Side-chain substitutions in an antibody Fv against Pcc1

A histidine, able both to hydrogen bond and to offer a flat ring for packing, stood out on a mostly helical patch of polar, charged and aliphatic residues. That patch belonged to our target, the KEOPS complex subunit Pcc1 from Sulfolobaceae. All structures and binding effects described here were predicted by computation, and none was measured.

The target sequence was: MNITVEITYDTNYAKEISNSINVDNIDIPKGMNIDISHKENKIIIKISMEITEPRNVLTLRNTVDEILQHISTIEKTLTKLSP

The starting Fv was: VH: QVQLQQSGPRLVRPSQTLSLTCAISGDSVSNSDEAWSWIRQSPSRGLEWLGRTYYRSSWRNDYAVSVKSRITVNPDTSRNQFTLQLNSVTPEDTALYYCARIAGAPSSFLIDYWGQGTLVTVSS VL: QSALTQPASVSGSPGQSITISCTGTSSDVFGGDLVTWYQQHPDKAPKVLLYYVSKRASGVSSRFSGSKSGNTASLTISGLQAEDQADYHCSSRASKRSGVFGGGTKLTVL

Predicted complex (target, then binder):
């Protein structure tokens, strides 16, 4: 069984953040696919995972939370450094 | 107005542990948006990132592969500082050591503040 | 190999433009646009000039500009001035949670 989550995040730094998060996803958990892209001022995150045991849902949730935390941290940093 | 002030010995004998301290003002070592890092500089290897510590739900560390077996970077929240310990040093560890703040860790490697530098010589 | 390659030295005359290159061996690192440039004057710590390829740090002159194409990032200094004589370092992420610097470039203003 596959579960897919799609998240849209509004930010003025969509390109910078999506490019940074794509590099961070090199070590993806087995059975998970992550696609992070941007369009205009939106980051589009698509995460799919094969669910073979209940623990896999927890892995999916934790990965989503980690990605959102990375996005927020980068956004704060770019806002602080902006002229 | 973040400032990083380094302290520690300038001469270390081979096989001993190099220990340096970096005191932070104008920010908190537990600020979860940042990481606290050590970098060194030598004529033969240039700038080398060594490792960092940061708080993300718990304290975490990232270390360069080249020193991973010998390095420890620790926060001290009560004194608002962080430390470097590098075990089993050799003359190849002679370098100018910097502490630094990495903005936007762990996703970033942007160093926005540097300490003053401490030249450490490893010699008999 | 995650090392970043810079020319050892570059020189130029006042008023000219010069470019310093930084070439990575892995497209994954530079594909994230996480390229930072530092300026280091003698006996001083480095300070950030550019981050995310082309964004200028606060107080940095518009004479400094950055770009990236493939695995190569470039720092361009226009209207070269005597105080630009310094070492210049590029950096990026080497892997998921580790960083790397280029070997550094000594800029001489003639």

HC and LC mark the antibody's heavy and light chains, each numbered sequentially, and residues without either label belong to Pcc1. Each step was compared with the reference, the best design up to that point. The first reference was the starting Fv, which could not be placed reliably on the target.

We began with LC G31Q in CDR-L1, which ranked about level with the reference. Glutamine added a polar side chain where there had been none, but neither version had a dependable pose to interpret. The glycine stayed.

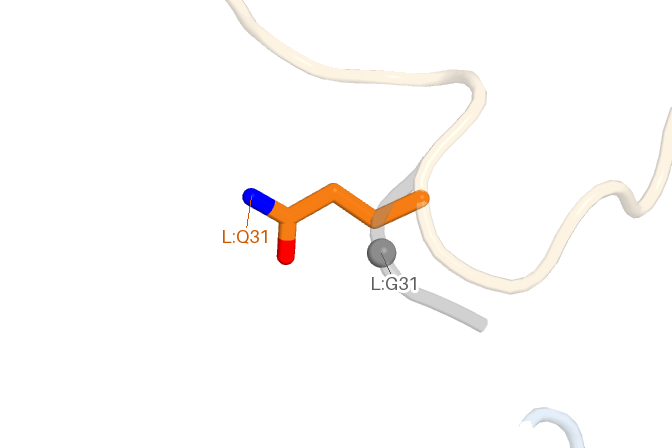
LC G31Q is shown with the old residue in gray and the new in orange, and no target residue, blue in these close-ups, is near enough to draw. Only one of the repeated predictions is pictured each time, with dashes for its possible hydrogen bonds; the text counts only contacts that most of the models share.

LC D33N, in the same loop, underperformed in silico and was dropped. It removed a negative charge with little change in shape. With the binding mode still uncertain, no contact explained the loss.

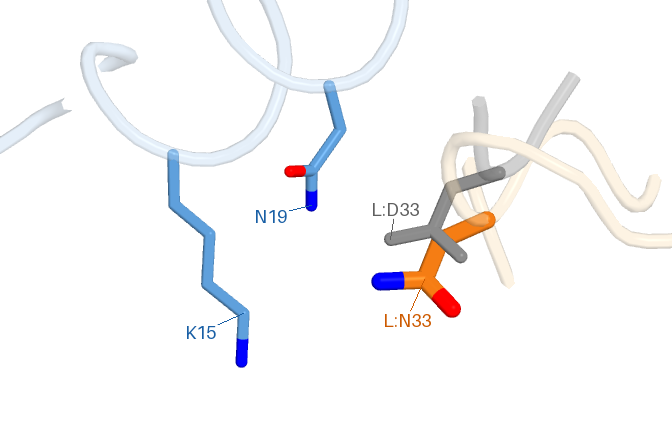
LC D33N is shown with target Lys15 and Asn19.

For HC S107N in CDR-H3, the predicted effect was roughly neutral. This variant could be placed on the target, with its asparagine hydrogen bonding to His70 and resting against Ile74. Plausible contacts did not amount to a better rank, however, and the serine remained.

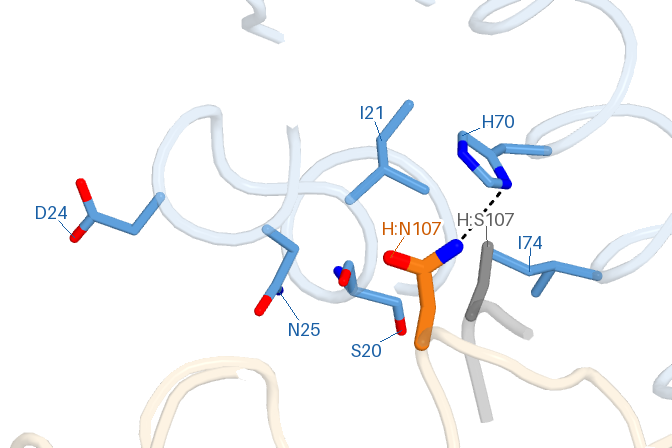
HC S107N is shown among target Ser20, Ile21, Asp24, Asn25, His70 and Ile74.

LC R93N in CDR-L3 ranked lower and was set aside. A long, positive side chain became a short, neutral one. Reach or charge may have mattered, but neither complex was defined well enough to tell.

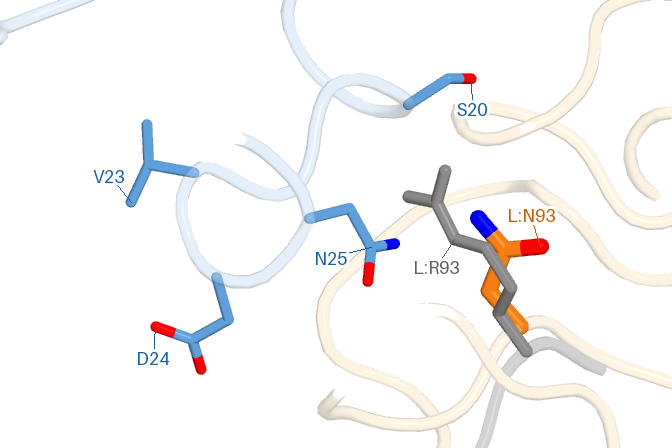
LC R93N is shown beside target Ser20, Val23, Asp24 and Asn25.

HC R56K in CDR-H2 was predicted to stabilize the complex and became the reference. Whereas the arginine design had no settled placement, the lysine lay against His70 and donated a hydrogen bond to Thr73. Both side chains are positive, so the slimmer tip of lysine may simply have fitted this helix better.

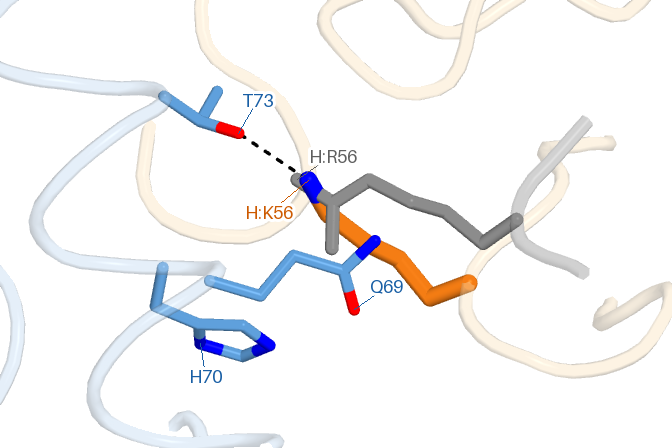
HC R56K is shown with target Gln69, His70 and Thr73.

HC D33H in CDR-H1 was far inferior by the score. The aspartate had nestled against Thr73, hydrogen bonded to it and formed a salt bridge with Lys76. With histidine, the pose became unreliable, perhaps because a bulkier, mostly neutral ring could not stand in for a compact carboxylate. The aspartate was retained.

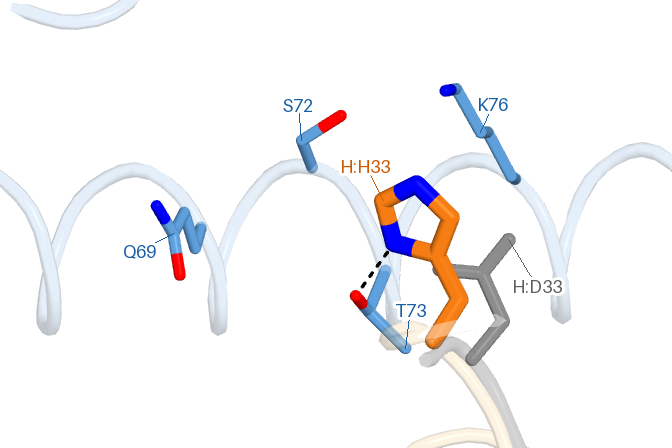
HC D33H is shown near target Gln69, Ser72, Thr73 and Lys76.

The predicted effect of HC G104Y in CDR-H3 was strongly negative, and it was discarded. Glycine had hydrogen bonded to Thr77 through its backbone, while the tyrosine variant could not be positioned with confidence. Such a close backbone approach probably left little room for a ring.

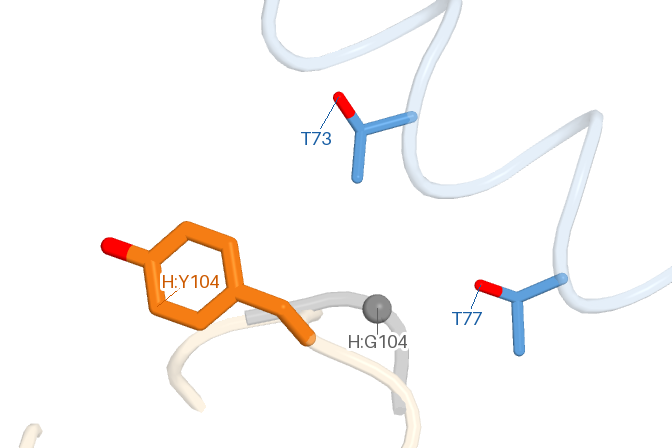
HC G104Y is shown with target Thr73 and Thr77.

HC S58R in CDR-H2 outperformed the reference in silico and was carried forward with HC R56K. Serine had made no lasting contact, whereas arginine reached Asp27 to form a salt bridge. Elsewhere, HC Pro106 settled against Asn25 and LC Lys96 paired with Asp24, while LC Arg97 gave up its links to Asp27 and the Asn25 backbone. Asp27 had thus traded partners, and the benefit may have come from the whole rearrangement.

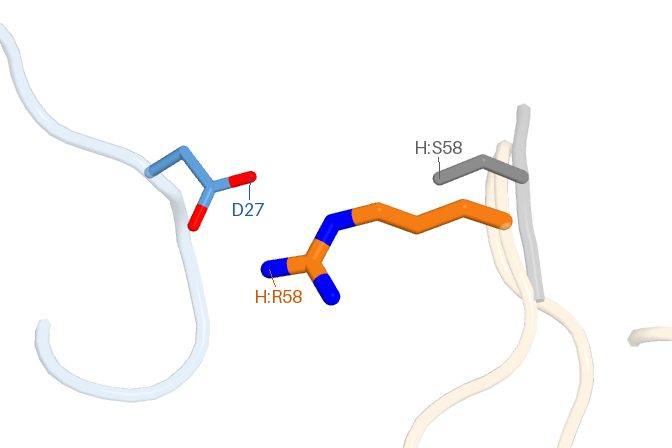
HC S58R is shown with target Asp27.

HC G104Y was then tried on this new reference and ranked far lower, so glycine stayed. Again, a complex with a backbone hydrogen bond to Thr77 gave way to an uncertain one. The added arginine apparently did nothing to make bulk tolerable here.

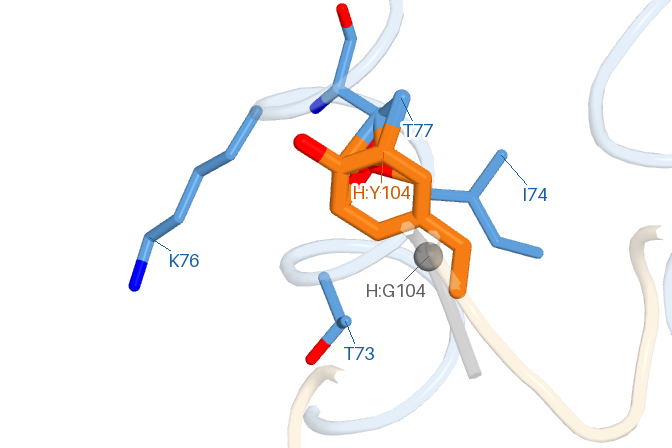
HC G104Y is shown among target Thr73, Ile74, Lys76 and Thr77.

HC D33L was predicted to destabilize the complex severely and was not kept. Leucine branches much as aspartate does, but its side chain can neither hydrogen bond to Thr73 nor pair with Lys76. No trustworthy pose remained, suggesting that shape alone was not enough.

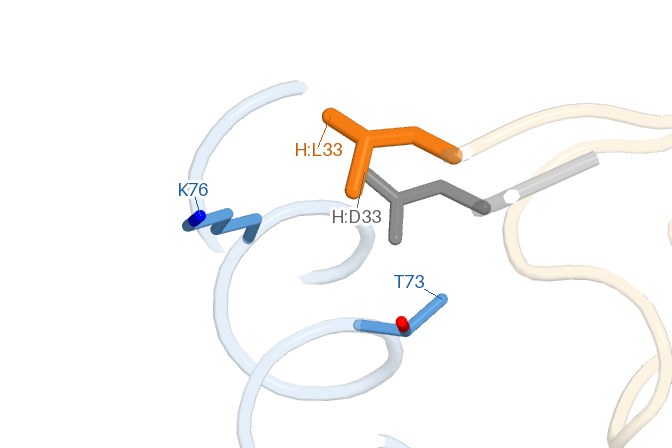
HC D33L is shown beside target Thr73 and Lys76.

HC D33Q underperformed by a wide margin in silico. Glutamine touched Thr73 and Lys76 and hydrogen bonded to Thr77 and the Thr73 backbone, but the salt bridge to Lys76 was gone. HC Leu110 gained contact with Leu81, and LC Tyr51 with Leu78 and the Ser82 backbone, while HC Lys56 left Gln69 and LC Lys96 left Asp24. Together with histidine and leucine, this result pointed to a need for the short, negatively charged aspartate, which stayed.

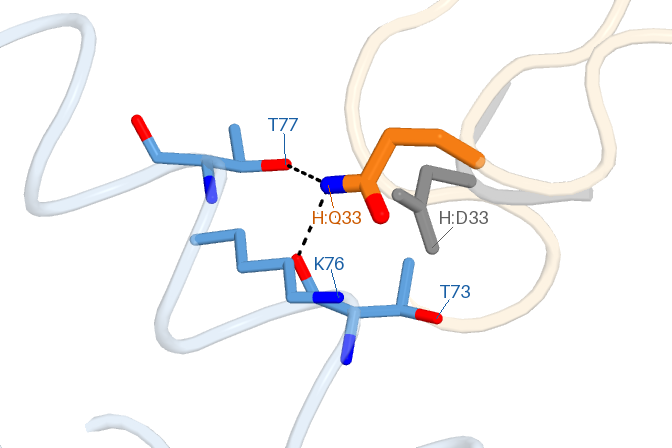
HC D33Q is shown with target Thr73, Lys76 and Thr77.

LC Y51G, a framework substitution, was superior by the score and joined the reference. Tyrosine had leaned on Leu81 and hydrogen bonded to its backbone, whereas glycine made no persistent contact. Instead, LC Lys55 met Leu81, and LC Arg56 hydrogen bonded to the backbones of Ser82 and Pro83, although LC Tyr52 lost Glu16 and Ser20. Removing the ring may have let the target's C-terminal end settle against CDR-L2. A residue with contacts of its own can still be worth replacing.

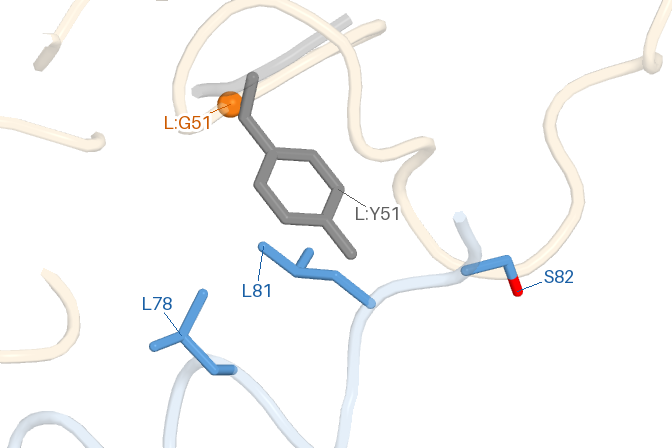
LC Y51G is shown near target Leu78, Leu81 and Ser82.

HC R52H in CDR-H2 had a negative predicted effect and was dropped. Arginine had only grazed Asn25, and histidine made no stable contact. Yet HC Arg58 and HC Arg60 both lost their salt bridges to Asp27, and HC Pro106 came away from Asn25. HC Arg52 therefore seemed to support its neighbours more than it engaged the target.

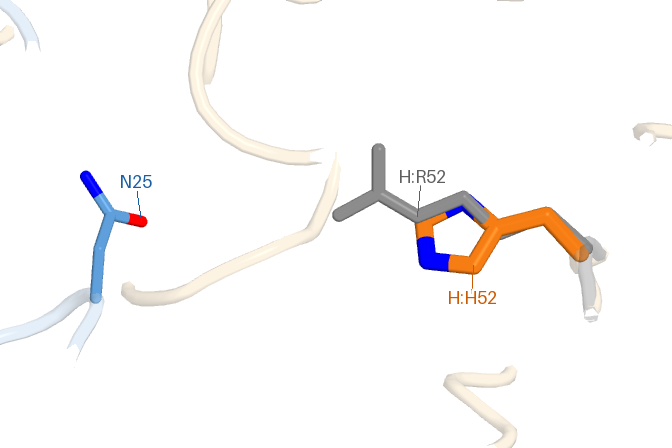
HC R52H is shown with target Asn25.

HC P106L in CDR-H3 ranked much lower, leaving the reference unchanged. Proline had fitted against Asn25 and His70, and leucine held neither. HC Asp33 also lost Thr73, and HC Lys56 lost His70. New contacts from HC Glu34 to Lys80 and from HC Leu110 to Leu81 did not compensate. Proline's rigid ring probably shaped the loop as well as providing a packing surface.

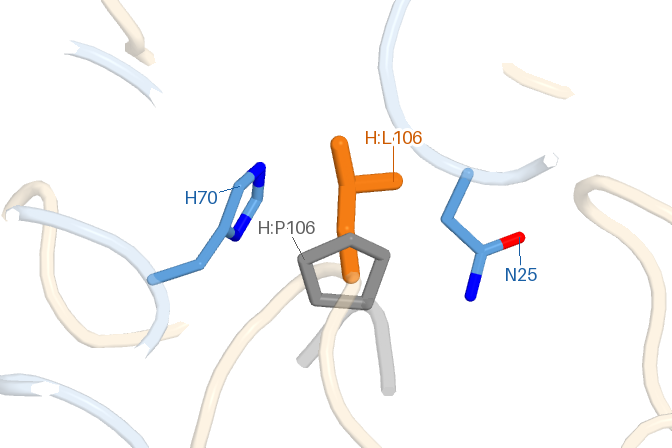
HC P106L is shown with target Asn25 and His70.

HC G104R was greatly inferior by the score and was rejected. Glycine had offered its backbone to Thr77, but the arginine variant had no credible placement. A flexible, charged side chain fared as poorly as an aromatic one, consistent with limited space or a backbone shape that favors glycine.

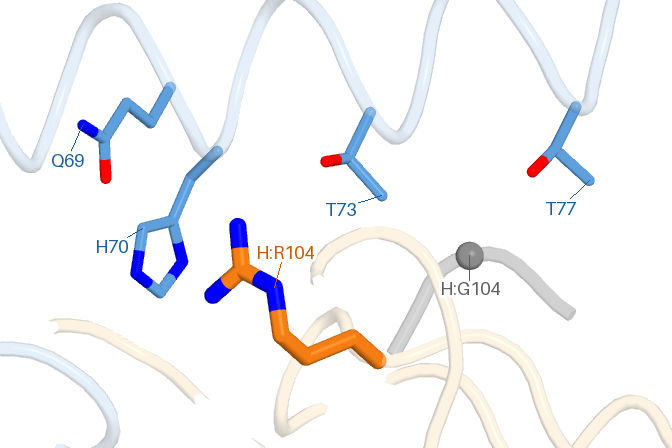
HC G104R is laid onto the earlier design's pose, with target Gln69, His70, Thr73 and Thr77.

The best design overall combined HC R56K/S58R with LC Y51G. It ranked far higher than the start, although its predicted interface was only moderately certain.

Its sequence was: VH: QVQLQQSGPRLVRPSQTLSLTCAISGDSVSNSDEAWSWIRQSPSRGLEWLGRTYYKSRWRNDYAVSVKSRITVNPDTSRNQFTLQLNSVTPEDTALYYCARIAGAPSSFLIDYWGQGTLVTVSS VL: QSALTQPASVSGSPGQSITISCTGTSSDVFGGDLVTWYQQHPDKAPKVLLGYVSKRASGVSSRFSGSKSGNTASLTISGLQAEDQADYHCSSRASKRSGVFGGGTKLTVL

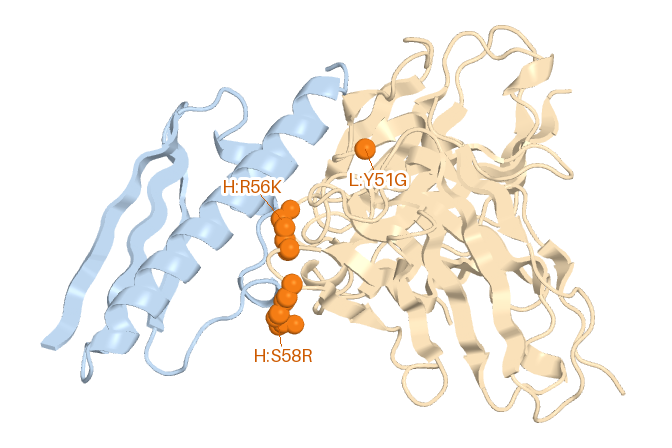
The whole final complex is shown with the target in pale blue, the binder in pale orange, and HC R56K/S58R and LC Y51G as orange spheres.

So what did this target want from a binder? Along the helix bearing His70, the predictions favored a short acid at HC position 33 for Thr73 and Lys76, lysine at HC 56 for Gln69, His70 and Thr73, glycine at HC 104 beside Thr77, and proline at HC 106 against Asn25 and His70. They favored long, positive side chains facing the acidic residues, with HC Arg58 on Asp27 and HC Arg60, itself never varied, on Asp27 and Glu66. At the target's C-terminal end, they preferred glycine to tyrosine at LC 51, with LC Tyr52 and LC Lys55 covering Leu78 and Leu81, and LC Arg56 holding the terminal backbone. They argued against removing the charge at HC 33, adding bulk at HC 104, exchanging the proline for leucine, or shortening the arginines at HC 52 and LC 93.